# An antibody Fv against N-deoxyribosyltransferase

Our target was N-deoxyribosyltransferase from unclassified Caudoviricetes.

Target sequence: MKKIYISQAMRGRKDSVIREERLEVIDLLKQKYDDVEILDSLIDDYPPSYIKKESLWYLAKSLEILAEADATYFIDGWSGCRGCEIEHLACEEYGIEIIHD

Starting Fv, numbered sequentially along each chain: VH: DVQLQESGPSLVKPSQTLSLTCSVTGDSIDEHFWSWIRKFPGNRLEYMGYVFSYGSNAYNPSLKSRISITRDTSKNQYYLDLNSVTTEDTATYYCANRKLEYWGQGTLVTVSA VL: DIVLTQSPATLSVTPGNSVSLSCRASQSVGNFLHWYQQKSHESPRLLIKAASQRLSGIPSRFSGSGSGTDFTLSINSVETEDFGMYFCQQDAGPLPTFGGGTKLEIK

A model of the two together, with the target as the first chain:
Amino acid sequence: MKKIYISQAMRGRKDSVIREERLEVIDLLKQKYDDVEILDSLIDDYPPSYIKKESLWYLAKSLEILAEADATYFIDGWSGCRGCEIEHLACEEYGIEIIHD
Amino acid sequence: DVQLQESGPSLVKPSQTLSLTCSVTGDSIDEHFWSWIRKFPGNRLEYMGYVFSYGSNAYNPSLKSRISITRDTSKNQYYLDLNSVTTEDTATYYCANRKLEYWGQGTLVTVSA
Amino acid sequence: DIVLTQSPATLSVTPGNSVSLSCRASQSVGNFLHWYQQKSHESPRLLIKAASQRLSGIPSRFSGSGSGTDFTLSINSVETEDFGMYFCQQDAGPLPTFGGGTKLEIK
């Protein structure tokens, strides 16, 4: 029923820490909302050879997923992260509800 | 000027996990996709898989559930874990960028009792 | 998966002669086909990208041609430093794949 995207800073961090943090937030959101779908930010595509800015390509794919969201949960530490800042602005400008820790 | 360097054990016993580290300098690993490749005795190259971020990776189907590629952007390193190795996993292992233009020097890993 | 078949498996050649190495893809890869040289105890070295684009620093005796499924690496007037393994690689599909290689050896 409610589709929630999770915005999470990843730079300068070990993948195992990112995963544990994300799992905790998913559990929190499922407890808070009776019927919630967490939008998967997994990108299952490989950038074509002509792509020069691979992180921008990845962000573009993430924004496609964000376009389906009713709300976005911003995990603490998002401020100052390039990708999270762009996602936050998109939520503000296109009317996607912003949820904070 | 991108440089890659593999590190890890040169000998692993059968049934153990082969764990390797690729250290990257000259670029930030969170900006790109990164690869592992291996070369068997007999000169056959096998693309093993790539990683970009948590959950954004893909693996050669021949390696399925045995392989994991992860990263630690705070150290500018990414890792290969290959579970349940056999002598057939003896190879020279390379890390490389997405376009396979920059390669590490390679590290020979022997799997034997 | 896109299978790359290289032929011949071994080429014996006298230095000064010219050779051609074949790479055939199981389905079209457009021009997303690349050629590597690997000498003993060295990492693979990219020679030709996008079927025909020779990298800076690669001798002009190396050239690549083809598109779609049939590709050729040509070496005019082979020199002694050219002996070693040659691989084709594609990145048109979901994951990159390599050909089985051609060993270029002295006759």

All structures and outcomes here were predicted by computation, and none was tested in the laboratory.

## Heavy-chain CDR-H1 and CDR-H2

The first mutant combined H:p.Glu31Asp and H:p.Ser53Asn, and its predicted affinity was compromised. (H: and L: mark the binder's heavy and light chains; unprefixed residues are the target's.) Originally, H:Glu31 formed salt bridges with Arg11 and Arg82 and hydrogen-bonded to Ser55, while H:Ser53 hydrogen-bonded to Tyr58. The shorter aspartate may have struggled to reach the arginines, but the mutant could not be placed reliably, and I could not blame either swap alone. The start remained the working design.

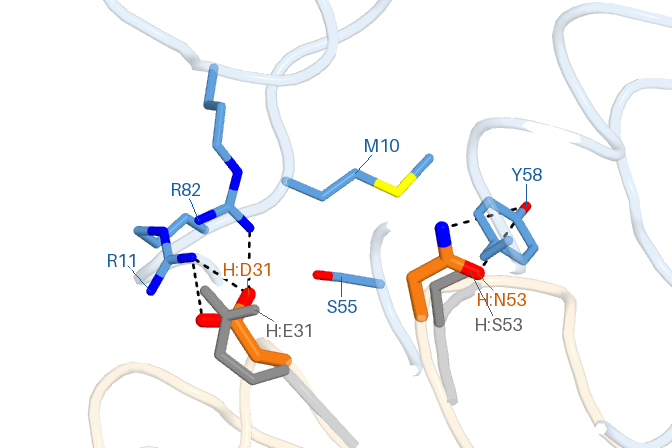
H:p.Glu31Asp and H:p.Ser53Asn, with old side chains in gray, new ones in orange, and the target's Met10, Arg11, Ser55, Tyr58 and Arg82 in blue. Dashes in these pictures mark polar contacts in a single prediction; the text counts only contacts that most of the models share.

Next came H:p.Glu31Arg, and my guess from the modelling was that it weakened binding greatly. No trustworthy structure emerged, but a positive charge facing Arg11 and Arg82 would plausibly turn attraction into repulsion. The swap was dropped.

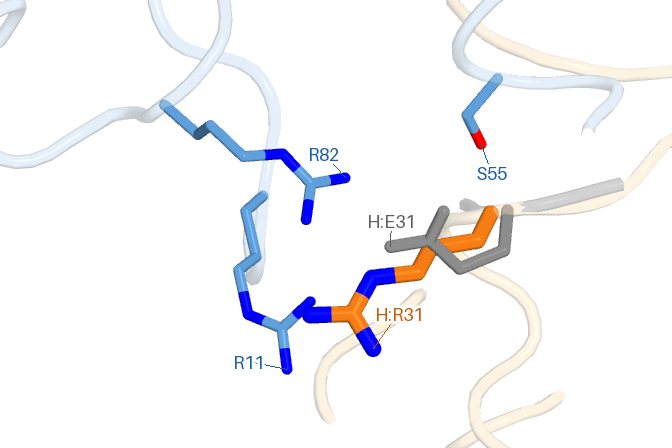
H:p.Glu31Arg beside the target's Arg11, Ser55 and Arg82.

With H:p.Tyr54Asp included, the binder was expected to underperform the working design. The tyrosine had rested against Arg19 and Arg22. You might think an acid would suit those neighbours, yet arginines also offer broad surfaces to a ring, and losing that packing may have mattered more. The mutant's placement was uncertain, and the tyrosine stayed.

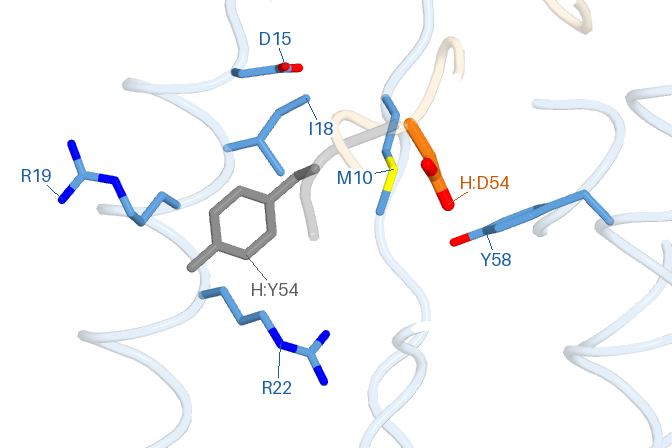
H:p.Tyr54Asp laid onto the earlier design's pose, among the target's Met10, Asp15, Ile18, Arg19, Arg22 and Tyr58.

When the binder took on H:p.Gly55Leu, its predicted engagement with the target was enhanced. Glycine had only grazed Leu42, whereas leucine made a backbone-to-backbone hydrogen bond with Ile43. H:Tyr54 also gained packing on Asp15, although hydrogen bonds from H:His32 to Glu54, H:Ser56 to Tyr58 and H:Lys99 to Ser49 disappeared. Since the new bond used the main chain, I inferred that replacing flexible glycine helped settle the loop against the target. This became the working design.

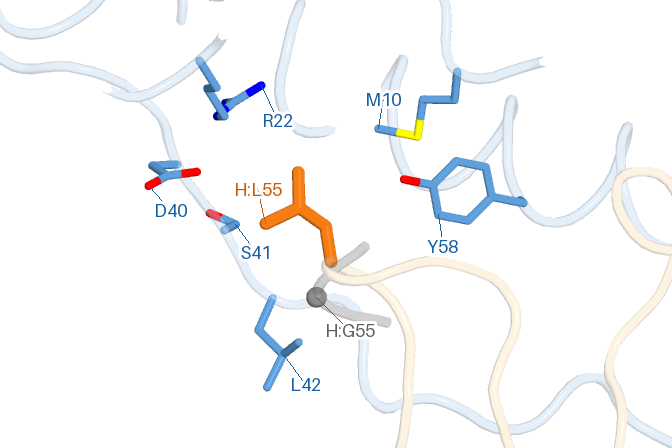
H:p.Gly55Leu near the target's Met10, Arg22, Asp40, Ser41, Leu42 and Tyr58.

H:p.Ser56Ala was evaluated next, and this binder was predicted to bind more strongly than the working design. Serine had hydrogen-bonded to the Ile43 backbone and lain against Ile43 and Tyr58; alanine kept just the Tyr58 contact. Burying a hydroxyl means stripping away its water, so perhaps a plain methyl suited these largely nonpolar neighbours better. The alanine was carried forward alongside H:Leu55.

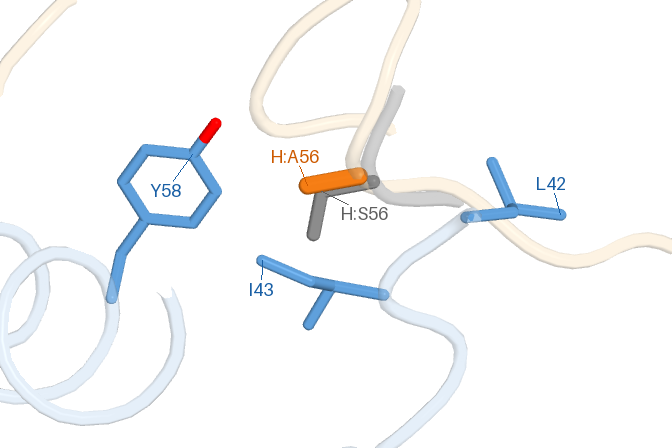
H:p.Ser56Ala with the target's Leu42, Ile43 and Tyr58.

For H:p.Glu31Ile, predicted affinity fell into the compromised class. Isoleucine kept the backbone bond to Ser55 and leaned against that residue, but gave up the side-chain hydrogen bond and the salt bridges to Arg11 and Arg82. Elsewhere, H:His32 regained its bond to Glu54, and H:Tyr54 lost touch with Met10. Nonpolar packing apparently could not replace the charge pairing, and glutamate stayed.

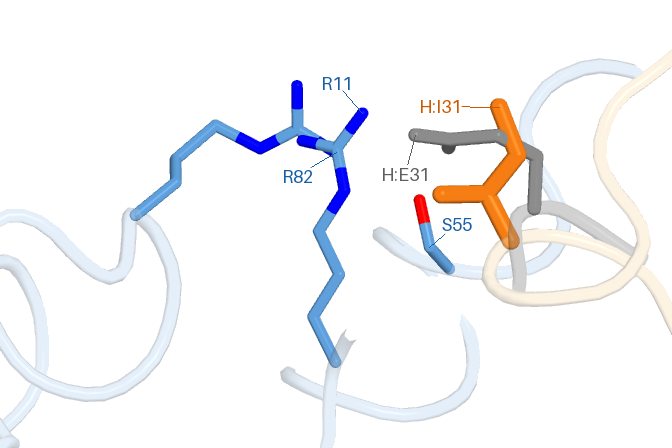
H:p.Glu31Ile beside the target's Arg11, Ser55 and Arg82.

## Around the target's Tyr46 and Tyr58

My reading of the prediction for H:p.Phe33Arg was that it weakened binding severely. Phenylalanine had nestled against Pro47, Glu54 and Trp57. Arginine traded Trp57 for Tyr58 and even added a salt bridge to Glu54, but H:Glu31 lost its backbone bond to Ser55, and H:Tyr50 its bond to Asp44. I suspected that a flexible, charged chain fitted this aromatic site poorly and disturbed its neighbours. It was not kept.

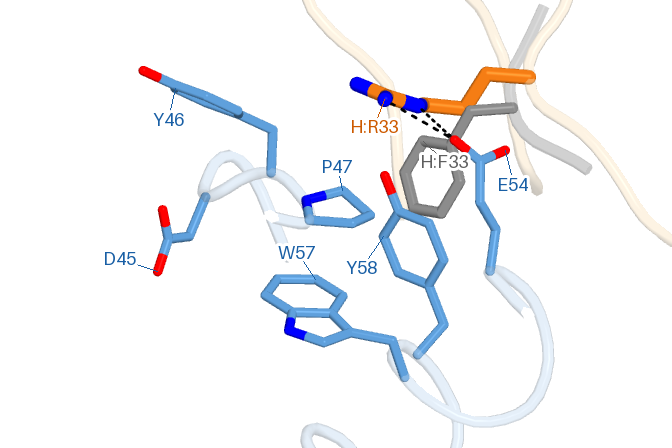
H:p.Phe33Arg among the target's Asp45, Tyr46, Pro47, Glu54, Trp57 and Tyr58.

With L:p.Pro96Gly in place, the binder was expected to track the working design closely. Proline had touched Tyr46, while glycine made no lasting contact. H:Phe33 picked up packing on Tyr46, possibly compensating, although H:Tyr50 lost its bonds to the Asp44 and Asp45 backbone. The working design kept its proline.

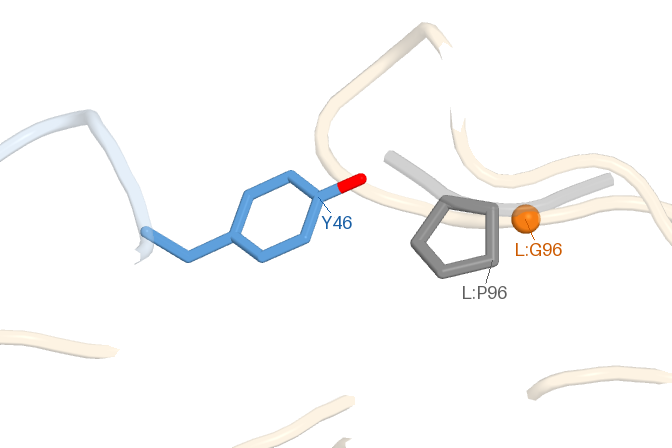
L:p.Pro96Gly next to the target's Tyr46.

Once the binder took on H:p.Glu31Asn and H:p.Phe52Thr, its modelled engagement was greatly impaired. The first swap removed the charge that had paired with Arg11 and Arg82, and the second removed a ring that had lain against Ser55 and Tyr58. Either loss could have mattered, and there was no dependable structure to show new contacts. Both were discarded.

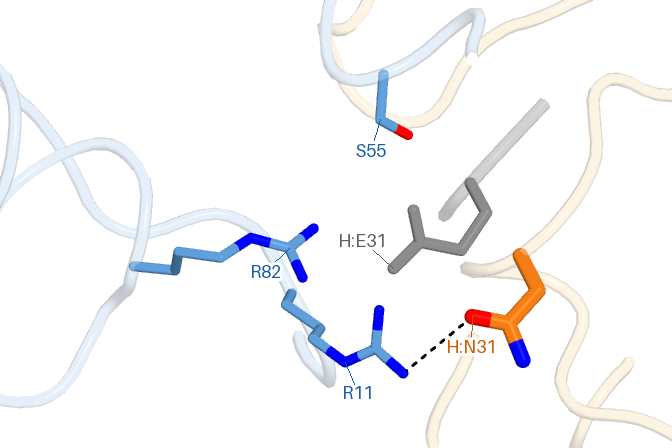
H:p.Glu31Asn with the target's Arg11, Ser55 and Arg82.

On evaluation, the H:p.Tyr50Lys mutant was predicted to bind far more weakly than the working design. Tyrosine had packed against Tyr46 and hydrogen-bonded to the backbone of Asp44 and Asp45. Lysine hardly reached Tyr46, and the backbone bonds from H:Arg98 to Tyr46 and H:Glu31 to Ser55 vanished too, despite some new packing elsewhere. This target loop seemed to prefer a rigid ring with a polar tip, and tyrosine remained.

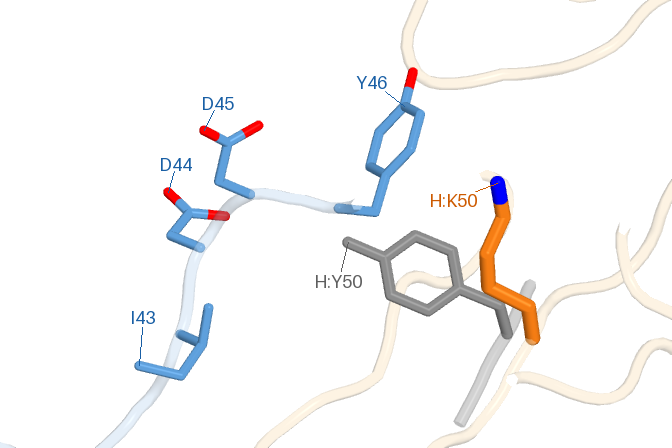
H:p.Tyr50Lys along the target's Ile43, Asp44, Asp45 and Tyr46.

## CDR-H2 and CDR-H3

For H:p.Tyr54Phe together with H:p.Arg98Gly, the predicted affinity was improved. Phenylalanine lost the tyrosine's hydrogen bonds to Gln8 and Arg22 but kept its packing against Met10, Asp15, Ile18, Arg19 and Arg22. Glycine retained only a backbone bond to Tyr46. Gone were the arginine's packing, its salt bridge to Glu54 and its bonds to the backbone of Pro47, Pro48 and Ile51. Meanwhile, H:Phe33 exchanged Trp57 for Tyr46 and Tyr58, and H:His32 hydrogen-bonded to Glu54.

The contacts alone did not explain the gain. Those polar groups may have cost more to bury than they repaid, but neither swap was tested alone. Both entered the working design.

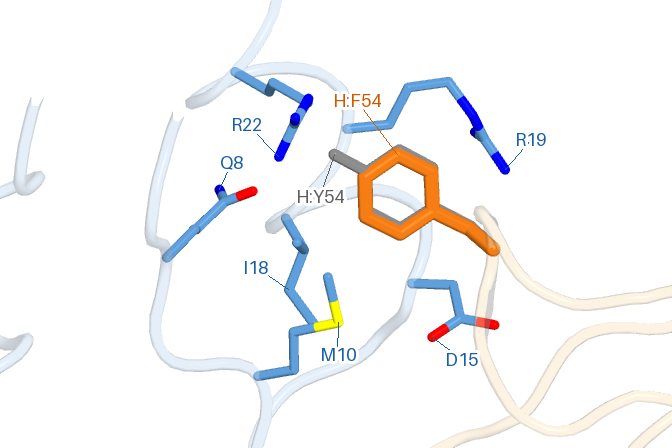
H:p.Tyr54Phe among the target's Gln8, Met10, Asp15, Ile18, Arg19 and Arg22.

For H:p.Ser53Asn, my guess from the computation was that it weakened binding. Serine by now only brushed Met10, whereas asparagine packed against Met10 and Tyr58 and hydrogen-bonded to Tyr58. However, H:Phe33 left Tyr46 and Tyr58 for Trp57, and H:Leu55 lost contact with Arg22. The larger side chain may have gained its contacts at its neighbours' expense. Serine stayed.

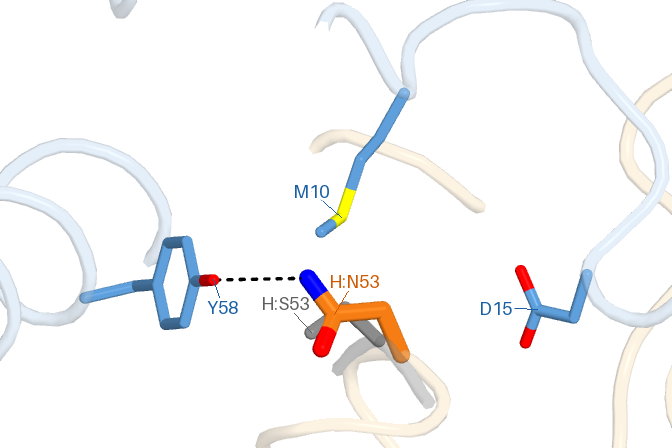
H:p.Ser53Asn near the target's Met10, Asp15 and Tyr58.

## The light-chain loops and CDR-H2

As long as it carried L:p.Gln53Glu and L:p.Leu55Met, the binder was expected to keep roughly level with the working design. Neither position held a persistent target contact before or after, which probably explained the indifference. Neither swap was adopted.

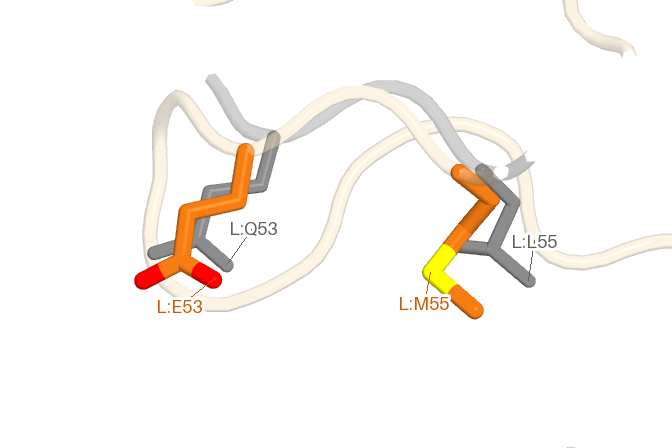
L:p.Gln53Glu and L:p.Leu55Met, with no target residue close enough to draw.

When the binder took on L:p.Leu95Ile, its predicted engagement was essentially preserved. Neither isomer touched the target consistently. H:Tyr50 gained contacts with Asp45 and Tyr58 and lost its bond to Asp44, with no evident net benefit. Leucine was retained.

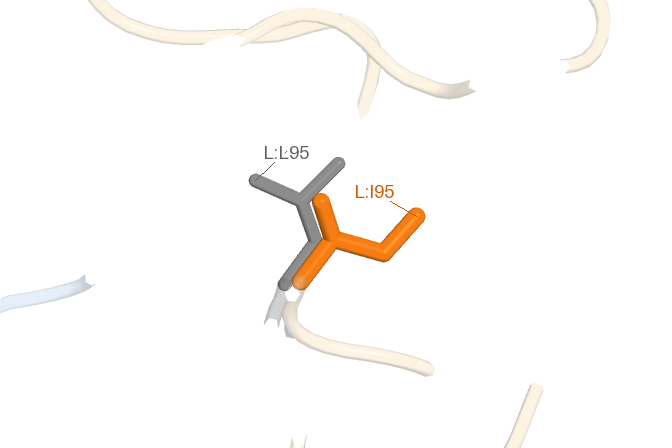
L:p.Leu95Ile, with no target residue near enough to be shown.

H:p.Ser53Asn was evaluated together with L:p.Ser52Thr, and this binder was computed to bind more weakly than the working design. The light-chain position had no stable contact in either form. Asparagine again engaged Met10 and Tyr58, and H:Phe33 again lost Tyr46 and Tyr58. Because the asparagine had done the same on its own, it was the likelier cause. Both swaps were left out.

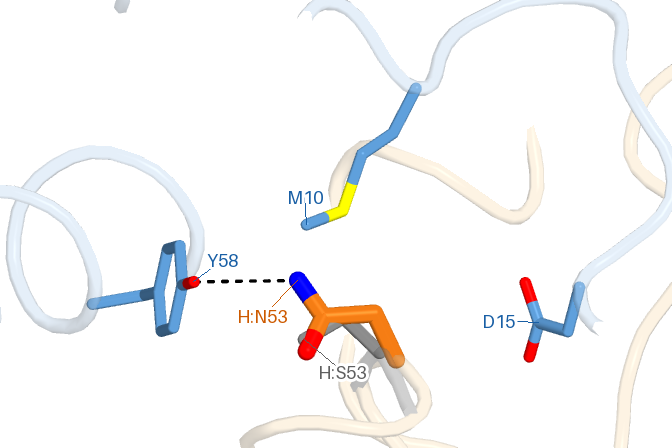
H:p.Ser53Asn beside the target's Met10, Asp15 and Tyr58.

## The whole interface

The best design overall carried H:p.Tyr54Phe, H:p.Gly55Leu, H:p.Ser56Ala and H:p.Arg98Gly. It was predicted to bind far better than the start, and its interface was modelled with confidence.

Final sequence: VH: DVQLQESGPSLVKPSQTLSLTCSVTGDSIDEHFWSWIRKFPGNRLEYMGYVFSFLANAYNPSLKSRISITRDTSKNQYYLDLNSVTTEDTATYYCANGKLEYWGQGTLVTVSA VL: DIVLTQSPATLSVTPGNSVSLSCRASQSVGNFLHWYQQKSHESPRLLIKAASQRLSGIPSRFSGSGSGTDFTLSINSVETEDFGMYFCQQDAGPLPTFGGGTKLEIK

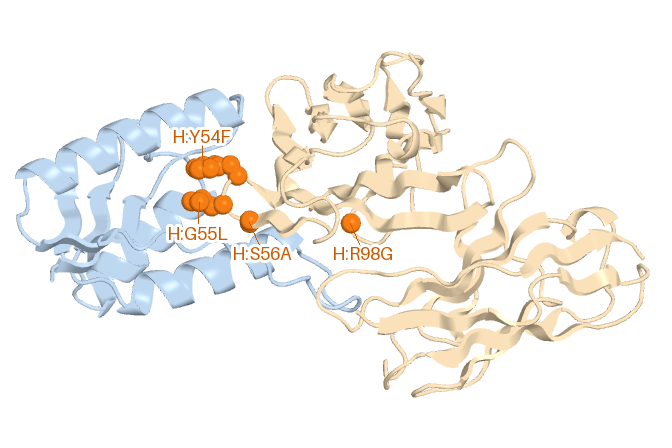
The whole final complex, with the target in pale blue, the binder in pale orange and side chains that differ from the start as orange spheres.

So what did this target want? The predictions favored an interface carried mainly by the heavy chain, with H:Glu31 facing Arg11 and Arg82, and the aromatic H:Phe33 and H:Tyr50 against the loop around Tyr46. They favored a ring at H:54 beside Arg19 and Arg22, where a hydroxyl seemed dispensable. H:Phe52 probably contributed too, though it was never changed alone. Around these CDR-H2 rings, the preferred residues were a small serine at H:53, leucine over glycine at H:55, and alanine over serine at H:56. Glycine at H:98 was favored in company with H:Phe54, the only setting in which it was tried.

H:Asp30 and the framework stretch from H:Arg71 to H:Ser74 also met the target but went untested, and the light-chain swaps made little apparent difference. The predictions argued against removing or reversing the charge at H:31, replacing interface rings with charged side chains, and enlarging H:53 to asparagine, even when such a swap brought new contacts of its own.